The target was the quinol monooxygenase YgiN from Actinomycetospora, and the sequence used may represent just one domain of the protein.

Target sequence: MATAVETTFHGITLTEYDDLLRRLEFRPGGASEPGCLFHFATPTEDGFRGIDVWESTEAFDRFVRERLGPVLEHLGIASPEVRVTEVHNYLIASPDRRGGPVR

The binder was a nanobody (VHH) of 117 residues. Its positions are numbered sequentially along the chain, rather than by an antibody numbering scheme.

Starting design: QVQLQESGGGLVEAGGSLRLSCLGSGLPFSVYNMGWFRQAPGKEREFVASIKGFTRSTNYADSVKGRFTISRDNAKNTVYLQMSSLKPEDTAVYYCAGGLNGQPTVWGQGTQVTVSS

Folding the sequences together gives this model.
């Protein structure tokens, strides 16, 4: 069951957030963590909020245990606030509305 | 279904040691902040120790600092409380608790710890 995750980071700068993504090997508009279906982040008054969709709660839990937690600890970044909910449905606009892959 | 199950309680002599375990299920354990609370007869439940999910940083009540150690094994969905130099005033029901942010939202059923003189 797909899982929606909201992570709210307080007291974090743009530079710290970008360093976090670099160490996680998340690239804007590019490759992502196995099991992560969608990620975006927005600035907040004192930090950033990440919004994720994961293919399962287990995939998200493994990511936190093996990747995100260790990186936050290494960088000295405070634990984010987290909200975890079940995905009911989602819609993603097609990048190519004429169909088929570009060759 | 989200559950926490404590184990390891029992009777121990003053000055002794005991290790409590708490197994979590039905939750993304690695993001849960976990903790131990205790309640002696006729008293309110009080904080003992906590450990964050993401960073694993710890916090302790003053009354247990230096004697109790909280730890976690996220791969096993388990949090531990190692208790040493136990005193009769440590006698209580010990509860495992967890939450995503600042306060617990999930509680175990409790395990009795009795410290005799």
């Amino acid at each position: 069951m797909a899982t929606a995750v909201e992570t709210t980071f307080h007291g974090i700068t743009l530079t710290e957030y970008d360093d976090l993504l670099r160490r996680l090997e998340f690239r804007p508009g590019g490759a992502s963590e196995p099991g992560c279906l969608f990620h975006f982040a927005t600035p907040t008054e004192d930090g950033f909020r990440g919004i994720d969709v994961w293919e399962s709660t287990e995939a998200f839990d493994r990511f936190v245990r093996e990747r995100l937690g260790p990186v936050l600890e290494h960088l000295g970044i405070a634990s984010p606030e987290v909200r975890v909910t079940e995905v009911h449905n989602y819609l993603i606009a097609s990048p190519d509305r004429r169909g088929g892959p570009v060759r | 279904q989200v559950q926490l199950q404590e184990s390891g309680g029992g009777l121990v002599e003053a000055g002794g040691s005991l290790r409590l375990s708490c197994l979590g299920s039905g939750l993304p354990f690695s993001v849960y902040n976990m903790g131990w609370f205790r309640q002696a007869p006729g008293k309110e439940r009080e904080f003992v120790a906590s450990i964050k999910g993401f960073t694993r940083s710890t916090n302790y009540a003053d009354s247990v600092k230096g004697r109790f150690t909280i730890s976690r094994d996220n791969a096993k969905n388990t949090v531990y409380l190692q208790m040493s130099s136990l005193k009769p005033e440590d006698t209580a029901v010990y509860y495992c608790a967890g939450g995503l942010n600042g306060q617990p939202t999930v509680w175990g059923q409790g395990t009795q710890v009795t410290v005799s003189s």

The site on the target ran from a helical stretch, Thr57 to Glu73, through a loop containing Ser79 and Pro80, into a strand bearing Glu81 and Val82. Nothing was tested at the bench: every structure and every change in binding described here came from a computer model.

In the starting design, the binder's CDR1 lay against the target's Thr57, Phe60, Asp61, Val64 and Arg65. CDR2 reached the target's Val64, Leu68, Leu72, Glu73, Ser79, Pro80 and Val82, while CDR3 met the strand. The binder's framework residue Asn74 also touched the target's Arg65. Each candidate was made from the current lead, initially this starting design, and compared with it.

## Candidate 1: F54H

The CDR2 mutation F54H greatly reduced predicted binding. The binder's Phe54 had rested in a largely nonpolar patch formed by the target's Val64, Leu68, Leu72, Ser79, Pro80 and Val82. With histidine there, the model could not place the binder reliably. Histidine keeps a flat ring, but its nitrogens need hydrogen-bond partners when buried, and this patch probably offered too few. The starting design remained the lead.

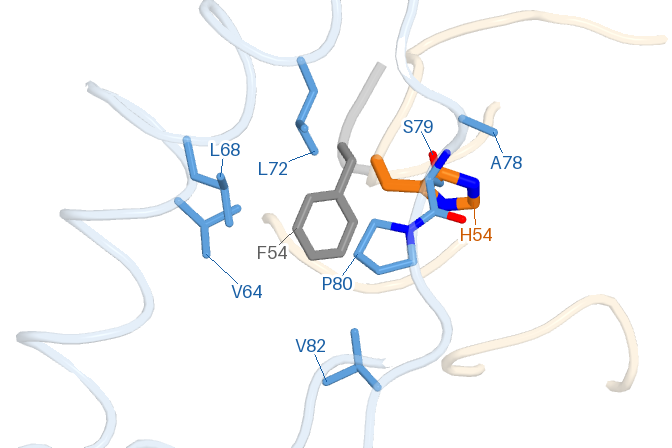
F54H overlaid on the earlier pose, with the old side chain gray, the new one orange and the target's residues, including Val64, Leu68, Leu72 and Val82, blue. Throughout, dashed lines are the polar contacts of just the one model drawn; the text goes by what most predictions agree on, which may be fewer bonds.

## Candidate 2: F54L

With F54L, predicted binding was essentially unchanged, and the mutation was not kept. Leucine retained the contacts of the binder's Phe54 with the target's Val64, Leu68, Leu72 and Pro80, but no longer reached Ser79 or Val82. Taken with the histidine result, this suggested that nonpolar character mattered more here than an aromatic ring.

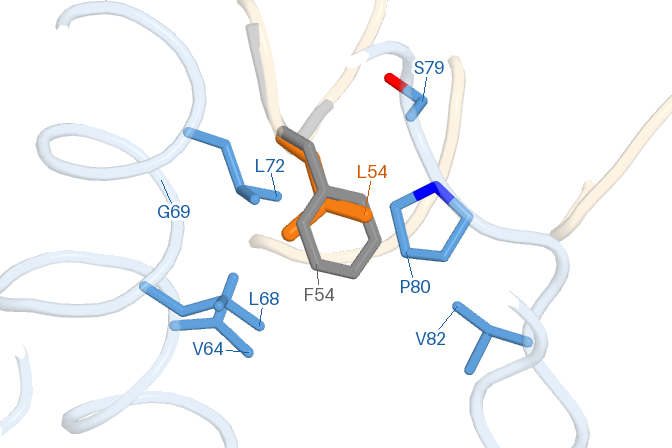
F54L with the target's Val64, Leu68, Leu72, Pro80 and Val82.

## Candidate 3: P28S

P28S, in CDR1, was inferior by the score and was set aside. The binder's Pro28 had leaned against the target's Thr57, whereas the serine variant gave no dependable binding arrangement. Proline restricts the backbone, so its removal may have loosened a loop whose next residues, Phe29 and Ser30, both formed hydrogen bonds to the target's Asp61.

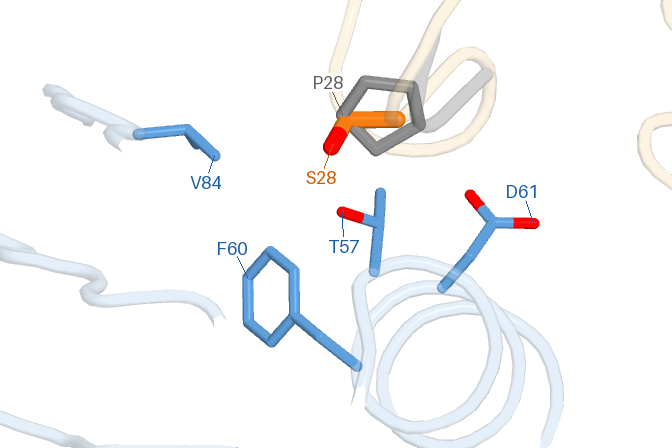
P28S with the target's Thr57, Phe60, Asp61 and Val84.

## Candidate 4: V31I

The CDR1 mutation V31I was predicted to stabilize the complex, and this candidate became the current lead. Like the valine before it, the binder's Ile31 touched the target's Phe60 and Val64, and its backbone now formed a hydrogen bond to Asp61. Elsewhere, the binder's Phe54 gained contact with the target's Phe60, the binder's Thr55 with the target's Leu72, and the binder's Leu100 with the target's Val82. One extra carbon apparently filled the nonpolar surface better and helped all three loops settle.

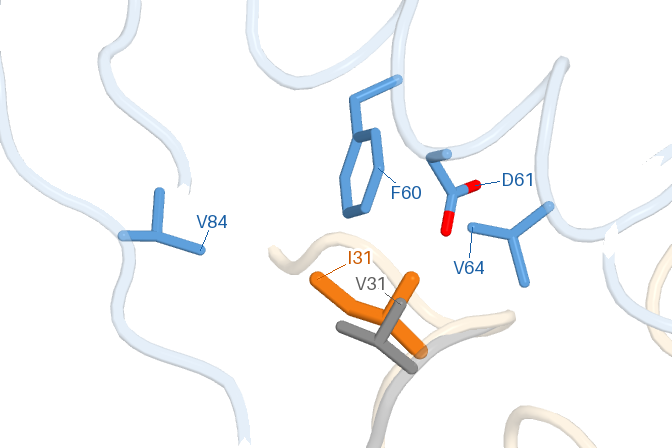
V31I with the target's Phe60, Asp61, Val64 and Val84.

## Candidate 5: S30T and N101V

Together, S30T in CDR1 and N101V in CDR3 were predicted to destabilize the complex severely, and neither was retained. The binder's Ser30 had lain against the target's Val64 and Arg65, with its backbone bonded to Asp61. The binder's Asn101 had touched the target's Glu81 and formed a hydrogen bond to the backbone of Val82.

The double mutant's placement was uncertain. A valine side chain cannot make that hydrogen bond, and threonine's extra methyl group may have crowded the helix, but the two effects could not be separated.

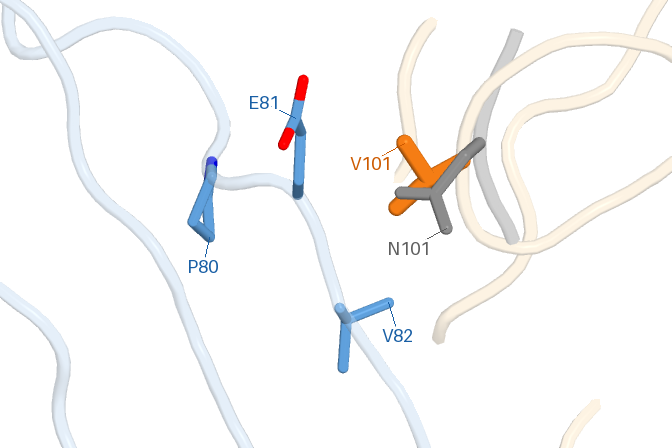
N101V overlaid on the earlier pose, with the target's Pro80, Glu81 and Val82.

## Candidate 6: P28V

Predicted binding was reduced by P28V, so proline stayed. In the current lead, the binder's Pro28 touched the target's Thr57 and Asp61, and valine kept these contacts while adding Phe60. The binder's Ile31 also reached the target's Val82, although the binder's Phe54 lost the target's Phe60. Added contacts therefore did not guarantee a better design. Since both serine and valine fell short, proline's hold on the loop shape was a plausible common explanation.

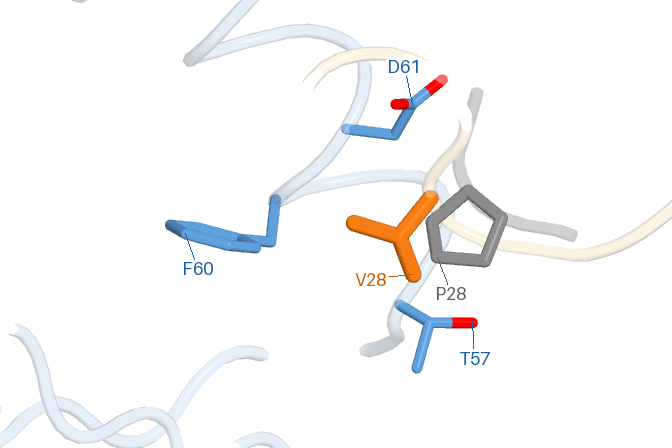
P28V with the target's Thr57, Phe60 and Asp61.

## Candidate 7: S30Y

S30Y was far inferior by the score and was discarded. The binder's small Ser30 had fitted against the target's Val64 and Arg65, with its backbone close enough to bond to Asp61. With tyrosine, no convincing complex emerged. The bulky ring probably could not fit so near the helix. Crowding would also be consistent with the earlier threonine variant, although that one carried a second mutation.

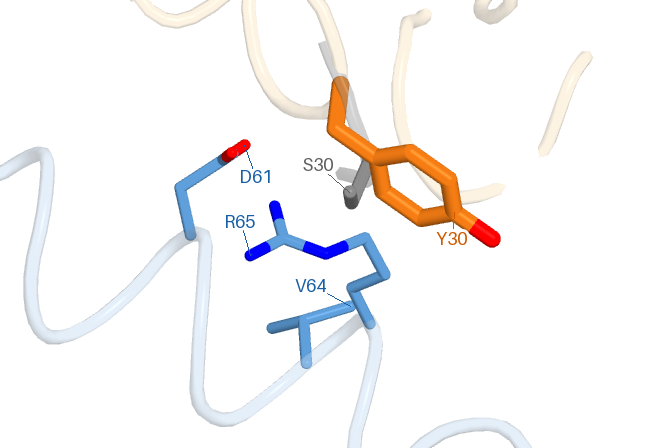
S30Y with the target's Asp61, Val64 and Arg65.

## Candidate 8: F29N and F54W

Combining F29N in CDR1 with F54W in CDR2 sharply reduced predicted binding, and the current lead stood. The binder's Phe29 had bonded to the target's Asp61 through its backbone, while the binder's Phe54 occupied the patch spanning the target's Phe60, Val64, Leu68, Leu72, Pro80 and Val82. The model found no trustworthy position for this variant. Tryptophan may have been too large, or asparagine may have removed nonpolar support within CDR1. Neither could be blamed individually.

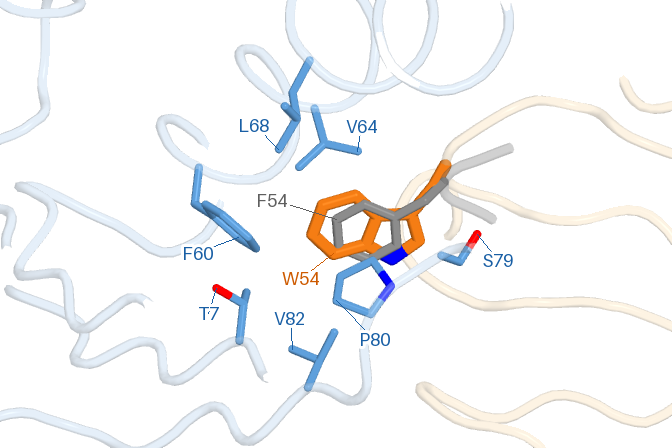
F54W with the target's Phe60, Val64, Leu68, Pro80 and Val82.

## Candidate 9: R56D

The CDR2 mutation R56D left predicted binding about the same and was not adopted. The binder's Arg56 had formed a salt bridge with the target's Glu73, and aspartate instead put a negative charge near that glutamate. Meanwhile, the binder's Ile31 gained contact with the target's Val82. Tolerance of a charge reversal suggested that the salt bridge contributed little, as often happens where water screens the charges.

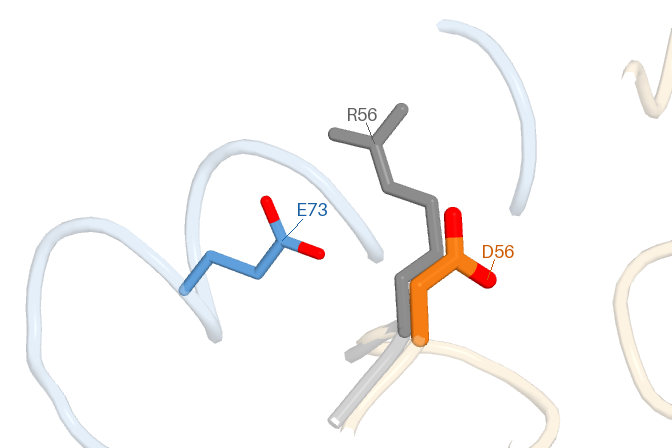
R56D with the target's Glu73.

## Candidate 10: K52P and L100Y

K52P in CDR2, paired with L100Y in CDR3, was predicted to destabilize the complex greatly. Both were dropped. The binder's Lys52 had rested against the target's Ser79, which proline only grazed. Tyrosine preserved the contacts of the binder's Leu100 with the target's Val82 and Val84, but the binder's Thr55 lost the target's Leu72. Proline may have distorted CDR2, or tyrosine may have fitted the strand poorly; the pairing left this unresolved.

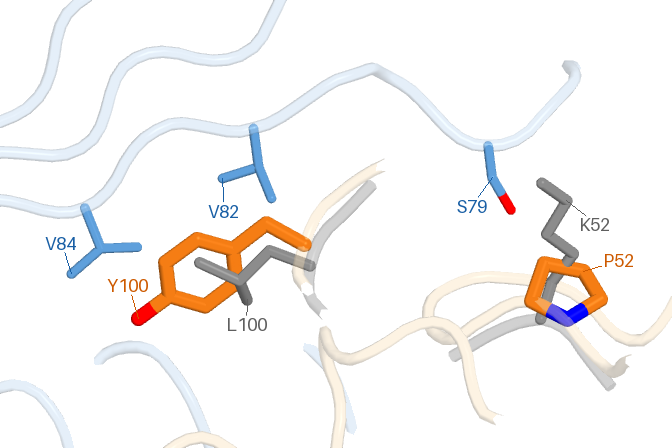
L100Y and K52P with the target's Ser79, Val82 and Val84.

## Candidate 11: L100I

L100I reduced predicted binding, and leucine was retained. The binder's Leu100 had reached the target's Val82 and Val84, whereas isoleucine met only Val82. The binder's Phe54 also lost the target's Phe60, and the binder's Thr55 lost the target's Leu72. Because these side chains are isomers, shape was the likely cause: isoleucine branches nearer the backbone and may have shifted how the binder sat.

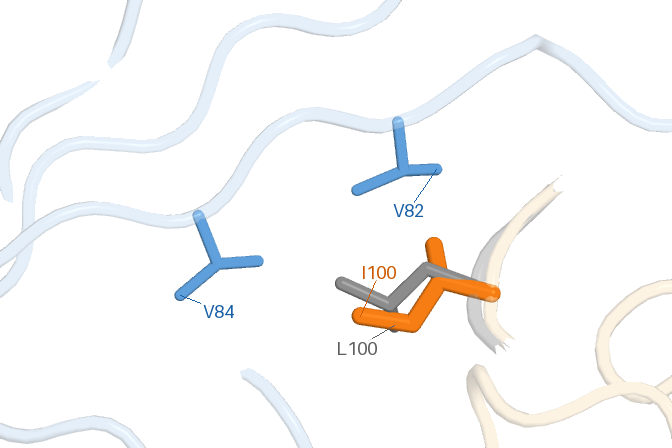
L100I with the target's Val82 and Val84.

## Candidate 12: T55V

Predicted binding improved with T55V in CDR2, which joined V31I in the current lead. The binder's Thr55 had touched the target's Leu72 and Ser79, forming hydrogen bonds to Ser79 through both backbone and side chain. Valine touched Leu72, Glu73 and Ser79, with neither bond evident in this model. Exchanging a hydroxyl for a methyl group preserved the shape, and nonpolar contact beside the target's Leu72 was apparently worth more than the polar interactions.

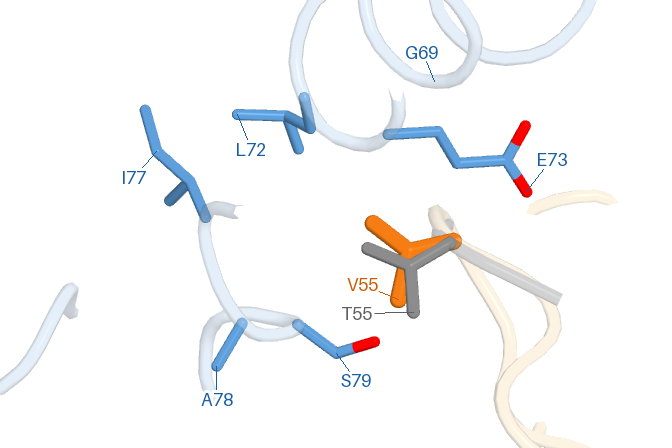
T55V with the target's Leu72, Glu73 and Ser79.

## Candidate 13: L27Y

The CDR1 mutation L27Y made no appreciable difference to predicted binding and was not carried forward. The binder's Leu27 had made no consistent contact with the target, while tyrosine reached the target's Thr57, Glu58 and Asp61. At the same time, the binder's Val55 lost contact with the target's Ser79. Covering this polar part of the helix may have offered little, or the loss elsewhere may have offset it.

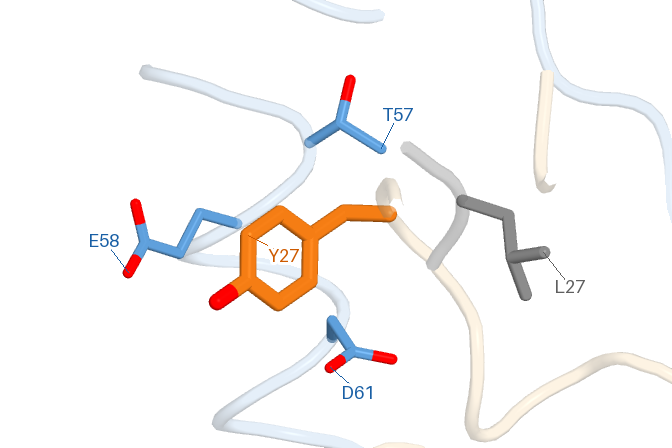
L27Y with the target's Thr57, Glu58 and Asp61.

## Candidate 14: N33D and R56P

The candidate carrying N33D in CDR1 and R56P in CDR2 was superior by the score and became the current lead. The binder's residue 33 had no persistent target contact as either asparagine or aspartate. The binder's Pro56 only brushed the target's Glu73, giving up the salt bridge. The binder's Asn101 gained contact with the target's Val82, while the binder's Val55 no longer lay against the target's Ser79.

These contacts did not clearly explain the gain. Proline may have stiffened CDR2, but neither mutation was tested alone.

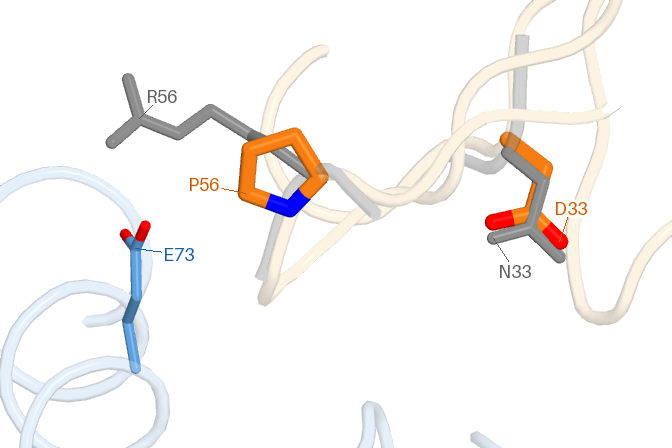
R56P and N33D with the target's Glu73.

## Candidate 15: L100Q

L100Q was predicted to destabilize the complex and was rejected. In this lead the binder's Leu100 touched the target's Val82, and glutamine did too. A polar amide is a poorer partner for valine, which probably made the same contact less favorable. Alongside the isoleucine result, this pointed to a preference for both leucine's shape and its nonpolar character.

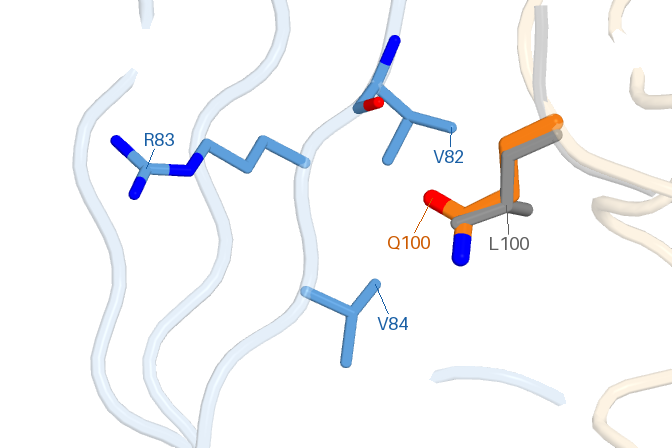
L100Q with the target's Val82, Arg83 and Val84.

## Candidate 16: F29L and I31T

With F29L and I31T together in CDR1, predicted binding was reduced, and the lead did not change. The binder's Leu29 kept the backbone hydrogen bond to the target's Asp61. The binder's Thr31 kept its own backbone bond to Asp61 and added one from its side chain, but lost isoleucine's contacts with the target's Phe60 and Val64. That lost nonpolar contact was a plausible cause, consistent with V31I, although F29L may have contributed.

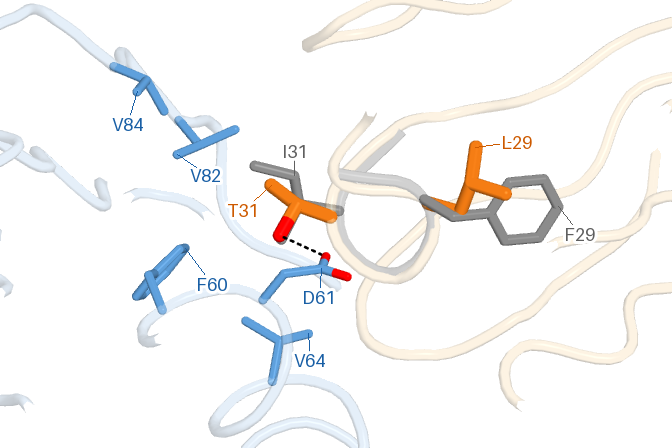
I31T and F29L with the target's Phe60, Asp61 and Val64.

## The resulting design

The best design overall was candidate 14, carrying V31I, N33D, T55V and R56P. Its predicted binding was greatly improved over the start, and its interface was modelled with confidence. In that model, the backbones of the binder's Gly53 and Val55 both formed hydrogen bonds to the target's Ser79.

Final design: QVQLQESGGGLVEAGGSLRLSCLGSGLPFSIYDMGWFRQAPGKEREFVASIKGFVPSTNYADSVKGRFTISRDNAKNTVYLQMSSLKPEDTAVYYCAGGLNGQPTVWGQGTQVTVSS

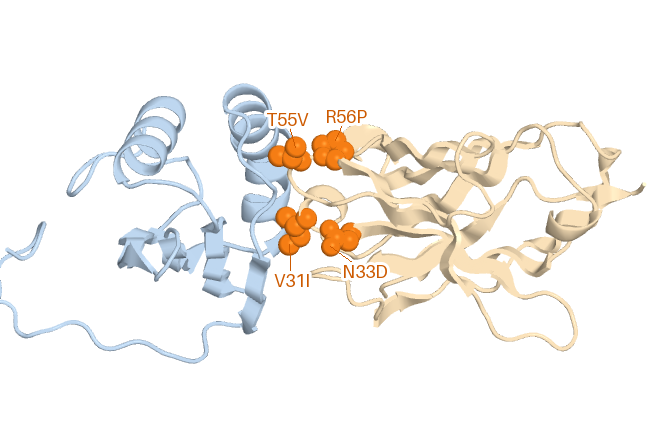
The whole final complex, with the target pale blue, the binder pale orange and the side chains that differ from the start as orange spheres.

## What the predictions favored

The predictions favored nonpolar side chains of the right shape over the target's Phe60, Val64, Leu68, Leu72, Pro80 and Val82. On the binder, this meant isoleucine at 31, phenylalanine or leucine at 54, valine at 55 and leucine at 100. They also favored proline at 28 and a small serine at 30, in a loop whose backbone at 29, 30 and 31 bonded to the target's Asp61. The binder's Asn101 supplied a hydrogen bond to the backbone of the target's Val82, although its importance was never isolated.

A salt bridge to the target's Glu73 appeared dispensable, and a tyrosine at binder position 27 brought no net benefit. The changes to avoid, by these predictions, were bulk at binder position 30, loss of the proline at 28, branching near the backbone at 100, and polar side chains against the target's nonpolar surface.